# Nanobody swaps against a Pontibacter receiver domain

A phenylalanine on a β-strand stood out in the binding site of the target, a response regulator receiver domain-containing protein from Pontibacter. The binder was a 123-residue nanobody. All structures and effects described here came from computation, and none was measured experimentally.

Target sequence: MNKLTNILLVDDDPIANYVNKTLLEKIDGVEQVTTAPNGKVALQLLEQQTSPNNTPDLILLDINMPVMNGIEFMQAYKELAIEGKETIKVIILTTSNHPRDLACFTDLPIAGFLNKPLTSGKISGLLDEHFPA

Starting nanobody: QVQLQESGGGLVQAGSSLRLACAATGSSVRFDGMGWYRQAPGKQRGMVAIIWSLGEIFYADSVKGRFTISRDNAKNTVYLQMNSLKPEDTATYYCHARELTPSLPAASYPHYWGQGTQVTVSS

In silico complex, binder last:
Amino acid sequence: MNKLTNILLVDDDPIANYVNKTLLEKIDGVEQVTTAPNGKVALQLLEQQTSPNNTPDLILLDINMPVMNGIEFMQAYKELAIEGKETIKVIILTTSNHPRDLACFTDLPIAGFLNKPLTSGKISGLLDEHFPA
Amino acid sequence: QVQLQESGGGLVQAGSSLRLACAATGSSVRFDGMGWYRQAPGKQRGMVAIIWSLGEIFYADSVKGRFTISRDNAKNTVYLQMNSLKPEDTATYYCHARELTPSLPAASYPHYWGQGTQVTVSS
Repeated sequence: MNKLTNILLVDDDPIANYVNKTLLEKIDGVEQVTTAPNGKVALQLLEQQTSPNNTPDLILLDINMPVMNGIEFMQAYKELAIEGKETIKVIILTTSNHPRDLACFTDLPIAGFLNKPLTSGKISGLLDEHFPA
Repeated sequence: QVQLQESGGGLVQAGSSLRLACAATGSSVRFDGMGWYRQAPGKQRGMVAIIWSLGEIFYADSVKGRFTISRDNAKNTVYLQMNSLKPEDTATYYCHARELTPSLPAASYPHYWGQGTQVTVSS
């Protein structure tokens, strides 16, 4: 069963993180929404997991972040060896439809894309597609 | 067996329009991404446009503003409206689709390709 319990939200905007965390915490069954301000912190959180029960079910990943952007994160994530990785759904949060910025994702293990801002309707669509009952 | 079948190609003059369609046949599967790639002789296949099931659309810079991608999920069909065609758009156009299989890792979702349709734009 693909249940949505743990979410990792990766975005450098603290207001967006607060708003999006509040929306995501309303999803039935979600127990934890963890935020990371950039790809480096997100990667560190994943590397520090000592149990597959703590591995996120969903990563919502912004592209434009300082320190380690979303593209750099996904490239390192591809090489990451953690238990439970293959069950993680990675959804890219976008504010641009420029093909050059997103073309590198064709070789990466992403589940899809959502355009910002995150809304209840977009969350419902994501759940219907990736976490069906 | 899932099969993708392109249609709508042909020979047209520069400045003309064409509409390509790609339908999945023999299939009840859902696709989370559908799109168009093209290949001119002596060149590598390149992305033209992709439309994702959650609504995100990507275009190659060379076609942005001239081409419009759309899909009909009920028919498992993707369309490419090509306006203001240029000789540089001459290529074989291939349909591509990725099957939505939520029980698998995304890297394992099956991919399908059509056999291609020729578009030739004369000056």

Numbering runs sequentially along each chain, without an antibody scheme. Every swap was made in the binder and compared with the current lead, initially the starting nanobody.

## The CDR3 tip

Trial 1 made A106M, where alanine had rested against the target's Pro109 and Ile110. The variant was predicted to bind less tightly than the current lead. It had no reliable pose, and methionine may have been too long to lie against this loop.

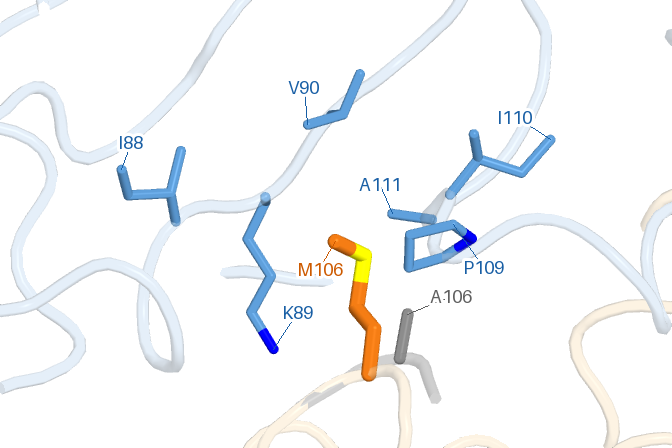
A106M near target Pro109 and Ile110, with the old side chain gray, the new one orange and target residues blue. Each close-up shows one of several predicted models, with close polar atoms joined by dashes; the text counts only contacts that most of the models share.

Trial 2 tested P105M, replacing a proline that touched target Glu86. The swap was predicted to be detrimental to binding. Its placement was uncertain, perhaps because proline's ring had helped shape CDR3.

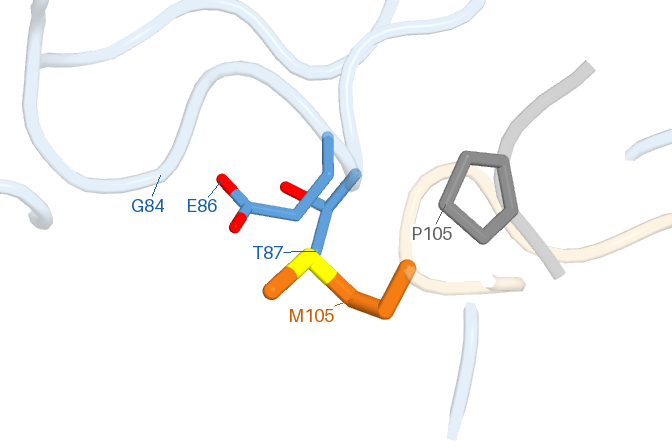
P105M, overlaid on the earlier pose, near target Glu86.

## Along the target's strands and neighboring helices

Trial 3 combined E56Y and R98A. Glu56 in CDR2 had hydrogen-bonded to target Thr94 and touched Phe113 and Asn115, while Arg98 in CDR3 had hydrogen-bonded to the backbone of target Ile110 and Ala111. The nanobody ended up a weaker predicted binder. No dependable pose emerged, and the effects of the swaps could not be separated.

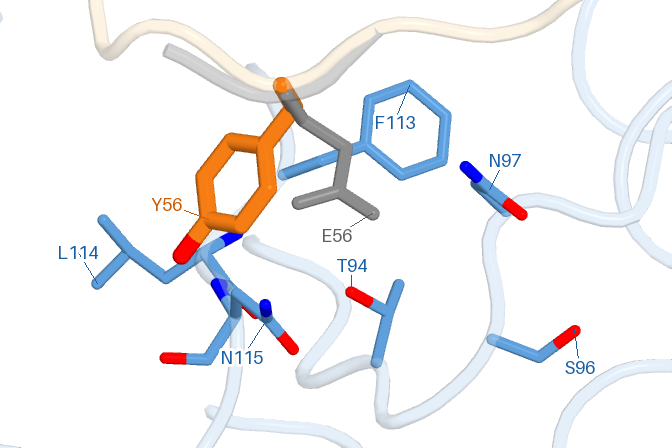
E56Y, overlaid on the earlier pose, near target Thr94, Phe113 and Asn115.

Trial 4 changed that backbone-binding arginine alone, with R98G. This amounted to a downgrade in modelled binding. The pose was unresolved. Like alanine, glycine cannot reach across to donate hydrogen bonds, which may explain both results.

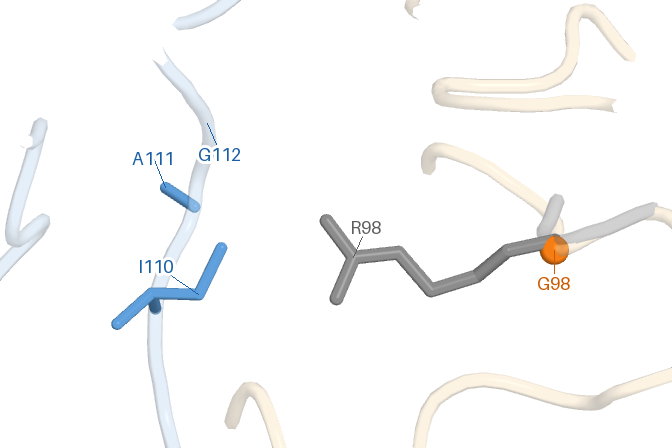
R98G, overlaid on the earlier pose, near target Ile110 and Ala111.

Trial 5 made F58Y in CDR2, where phenylalanine had packed against target Leu102 and Phe113. The swap appeared to leave predicted affinity lower. The binder could not be placed reliably, possibly because the added hydroxyl suited this nonpolar patch poorly.

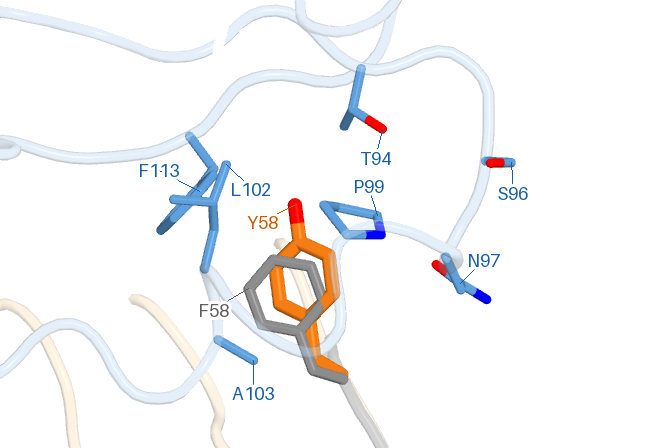
F58Y near target Leu102 and Phe113.

Trial 6 tried L100Y in CDR3, where leucine had leaned on target Glu129. The variant's computed affinity came out behind the current lead's. No firm pose was found, and the ring may have been too bulky beside the helix.

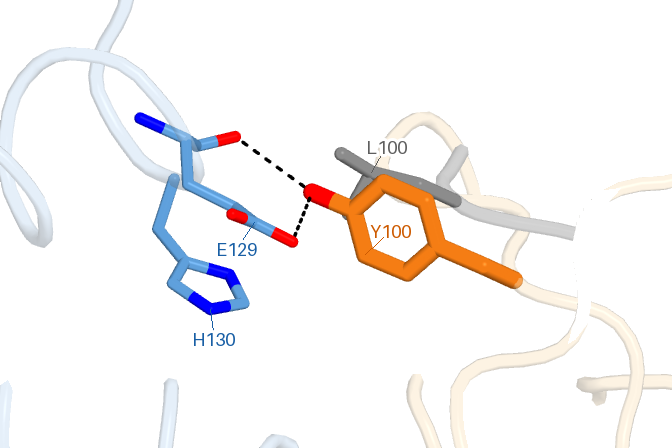
L100Y near target Glu129 and His130.

Trial 7 combined L54M, E56F and S103W. Leu54 had touched target Leu114, Gly125 and Glu129, Glu56 had its contacts with target Thr94, Phe113 and Asn115, and Ser103 had only grazed target Asn2. The complex was predicted to be tighter, and this variant became the current lead.

Met54 kept leucine's partners and added target Lys122. Phe56 gave up the hydrogen bond but packed against target Thr94, Leu102, Phe113, Leu114 and Asn115, while Trp103 merely brushed target Met1. Elsewhere, binder Phe58 met target Thr106, binder Lys64 met target Pro99, and binder Pro102 lost its hydrogen bond to target Asn2. Wider nonpolar packing plausibly helped, though no swap could be credited alone.

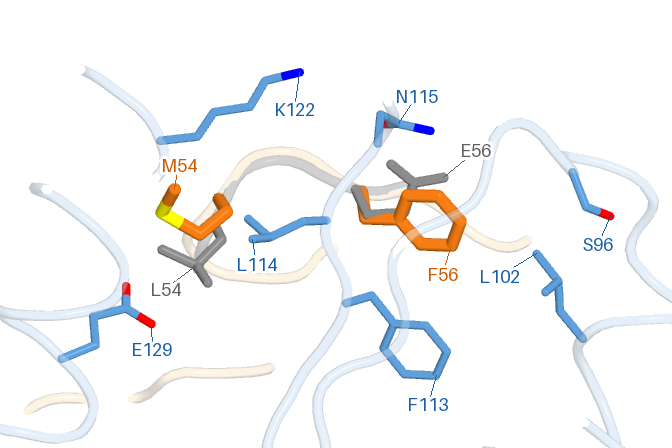
E56F and L54M near target Leu102, Phe113, Leu114 and Lys122.

Trial 8 paired P102A with L104N in CDR3. Both old residues had hydrogen-bonded through their backbones to target Lys89, and the proline had also touched target His130 and Pro132. Together the swaps were predicted to be highly detrimental. No credible pose remained. Backbone bonds depend on loop shape, which either swap might have disturbed.

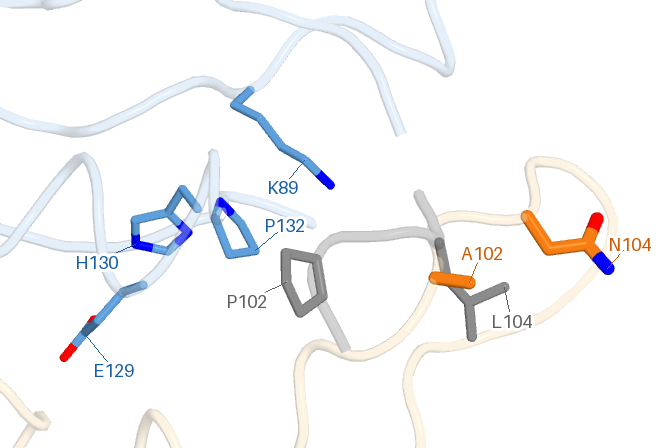
P102A and L104N, overlaid on the earlier pose, near target Lys89, His130 and Pro132.

## CDR1

Trial 9 made G33N, at a glycine with no consistent target contact. The result was a stronger predicted binder, which became the current lead. Asn33 made no lasting contact either. However, binder Trp52 gained target Ile110 and Gly112, and binder Phe58 gained target Pro99, while Met54 lost target Leu114, Lys122 and Gly125. Any benefit was probably indirect, through the seating of neighboring CDR2.

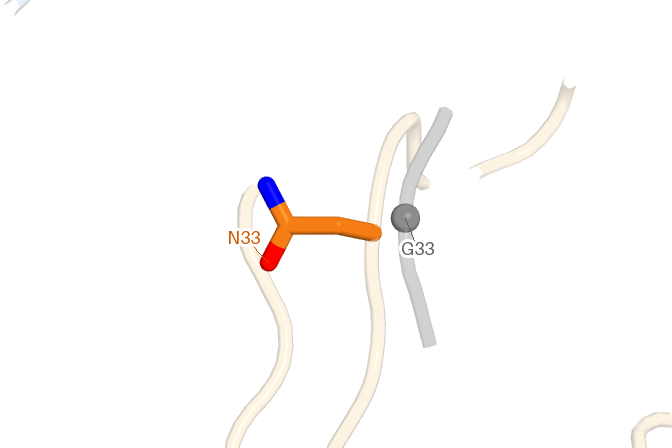
G33N, with no target residue close enough to draw.

Trial 10 tested D32G, where aspartate had skimmed target Ala111 and Glu129. This was an upgrade in modelled binding and was carried forward. Gly32 had no persistent contact, but Met54 recovered target Leu114, Lys122 and Gly125. Removing a negative charge near the target's Glu129 may have eased repulsion, or glycine may have let the loop relax.

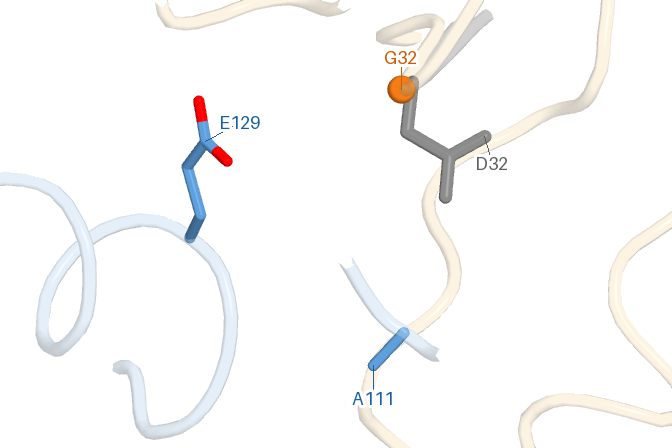
D32G near target Ala111 and Glu129.

## CDR2 and its CDR3 partners

Trial 11 made F56L. In the current lead, the ring had touched target Thr94, Leu102, Phe113 and Asn115. The swap seemed to leave computed affinity lower. Leu56 reached only target Thr94 and Phe113, suggesting that this patch needed a broad ring as well as hydrophobicity.

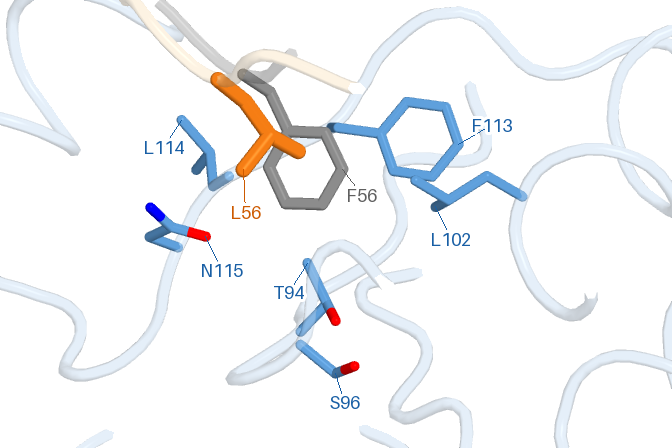
F56L near target Thr94, Leu102, Phe113 and Asn115.

Trial 12 combined F56E, removing the same ring, with L100P, removing the leucine against target Glu129. Predicted affinity came out far behind the current lead's. The pose was uncertain. Lost aromatic packing, a proline constraining CDR3, or both could have been responsible.

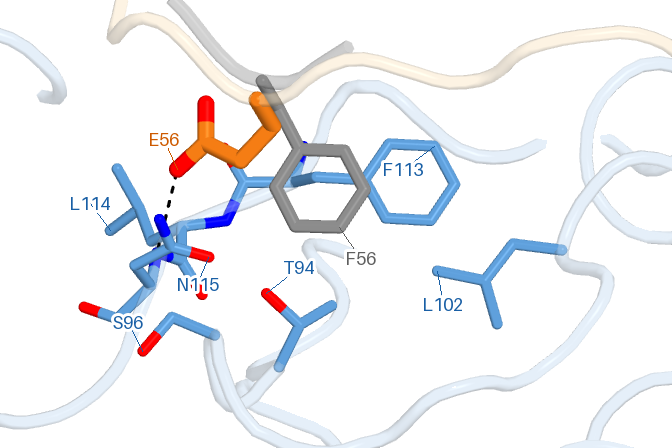
F56E near target Thr94, Leu102 and Phe113.

Trial 13 paired F56T, again at the ring beside target Phe113, with L104E, whose leucine had made a backbone hydrogen bond to target Lys89. The variant was predicted to bind much less tightly. It had no trustworthy pose. Threonine probably covered too little of the patch, although the glutamate's share was unknown.

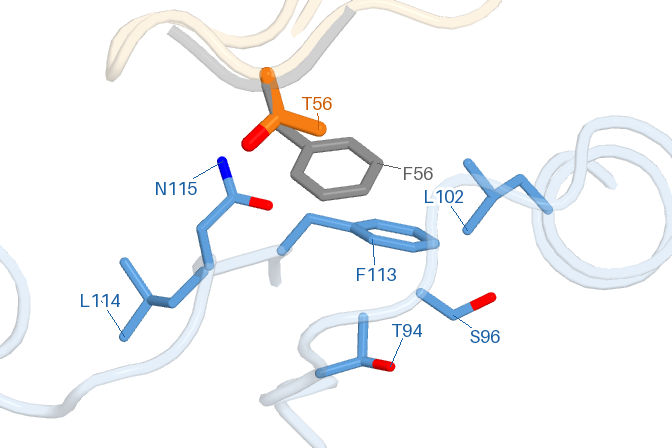
F56T, overlaid on the earlier pose, near target Leu102, Phe113 and Asn115.

Trial 14 tried W52D, where tryptophan had lain against target Ile110, Gly112 and Phe113. The swap was predicted to be severely detrimental. No settled pose resulted, and a small charged side chain was likely a poor cover for this nonpolar surface.

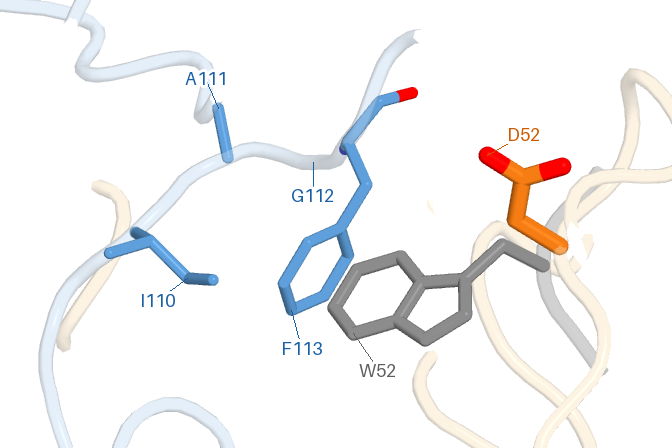
W52D near target Ile110, Gly112 and Phe113.

Trial 15 combined I50R and P102R. Ile50 in CDR2 had touched target Thr106, and binder Pro102 had engaged target Lys89, His130 and Pro132. The nanobody ended up a far weaker predicted binder. Its position was unresolved. Either long, charged arginine could have disrupted close packing, and the one at 102 might also have been repelled by target Lys89.

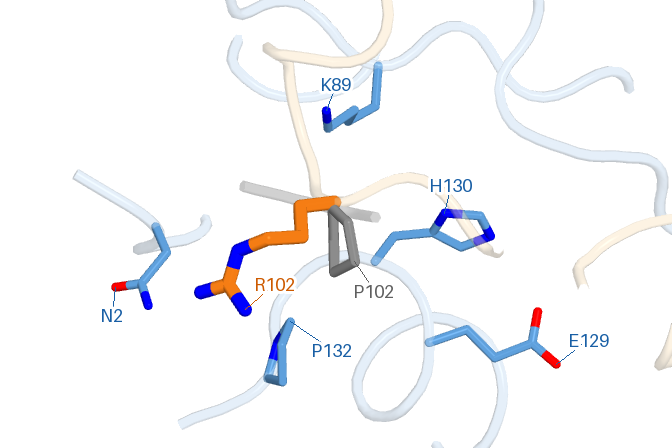
P102R, overlaid on the earlier pose, near target Lys89, His130 and Pro132.

## CDR3 beside the target's Pro109–Ala111 loop

Trial 16 made P105F, at the proline against target Glu86. This was a major downgrade in modelled binding. As with methionine, no reliable pose emerged, consistent with a need for proline's compact, rigid shape.

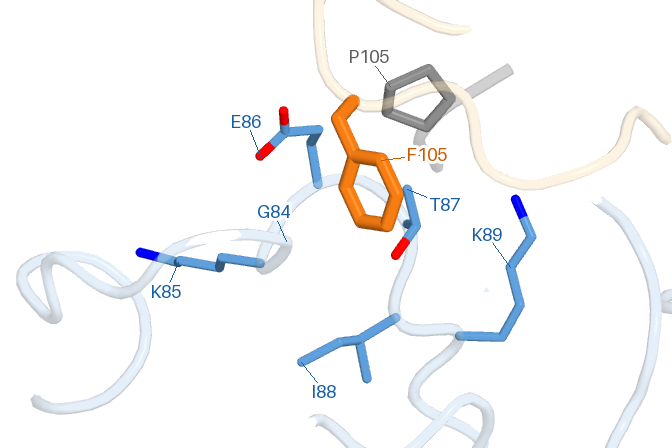
P105F, overlaid on the earlier pose, near target Glu86 and Lys89.

Trial 17 tested A106Y, where alanine now touched target Ala111. The swap appeared to leave predicted affinity far lower. Tyr106 contacted target Pro109, Ile110 and Ala111, and Phe56 gained target Ser96. However, the hydrogen bonds from binder Arg98 to target Ile110 and from binder Leu104 to target Lys89 disappeared, as did Trp52's contact with target Gly112. Like methionine, tyrosine may have been bulky enough to displace its neighbors.

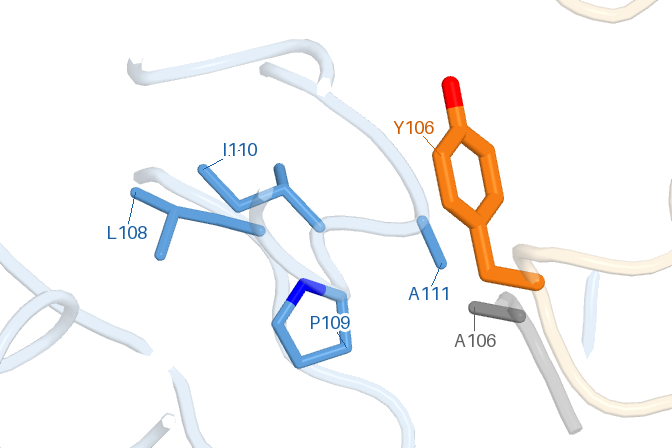
A106Y near target Pro109, Ile110 and Ala111.

Trial 18 combined T101N and Y109W. Thr101 had no regular target contact, and Tyr109 had hydrogen-bonded to target Lys89. Computed affinity came out ahead, and both swaps were kept.

Asn101 still lacked a steady partner, while Trp109 packed against target Ala111. Binder Asp61, Leu100 and Trp103 gained contacts with target Pro99, His130 and Met1, respectively. The added packing may have outweighed the loss of the tyrosine and Leu104 hydrogen bonds to target Lys89, but neither swap was tested alone.

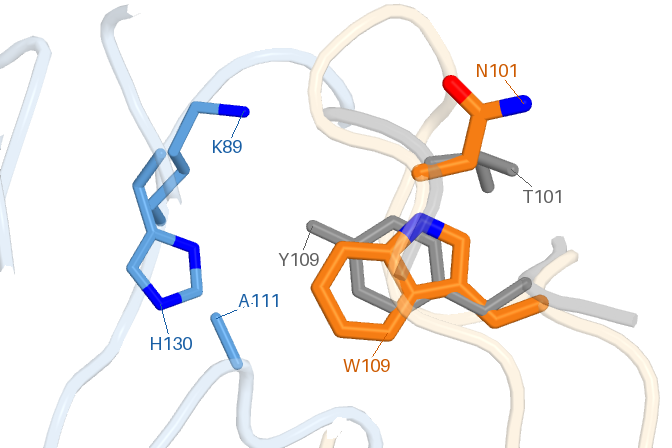
Y109W and T101N near target Lys89, Ala111 and His130.

## The whole interface

The trial 18 variant was the best overall, carrying D32G, G33N, L54M, E56F, T101N, S103W and Y109W. It was predicted to bind far better than the starting nanobody, with a confidently modelled interface.

Final nanobody: QVQLQESGGGLVQAGSSLRLACAATGSSVRFGNMGWYRQAPGKQRGMVAIIWSMGFIFYADSVKGRFTISRDNAKNTVYLQMNSLKPEDTATYYCHARELNPWLPAASWPHYWGQGTQVTVSS

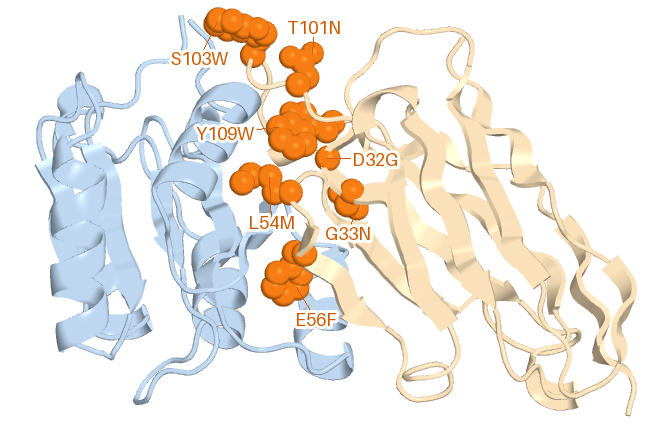
The final complex, with the target pale blue, the binder pale orange and side chains that differ from the start as orange spheres.

The predictions favored aromatic cover for the target's Phe113 and Leu102, supplied by binder Trp52, Phe56 and Phe58. Beside it, Met54 lay along the target helix bearing Lys122 to Glu129. Polar anchors ran from binder Ser53 to target Glu129, and from binder Arg30 and Arg98 to the backbone of target Asp128 and Ile110, respectively.

In CDR3, the predictions favored leucine at 100, prolines at 102 and 105, and a small alanine at 106. The backbone of Pro102 bonded to target Asn2 and Lys89. Tryptophans at 103 and 109 added packing, though both arrived with other swaps. In CDR1, glycine at 32 and asparagine at 33 were preferred despite making no steady contact.

The predictions argued against shrinking or charging the CDR2 aromatics, adding a hydroxyl at 58, removing Arg98, replacing the CDR3 prolines, and adding bulk at 100 or 106.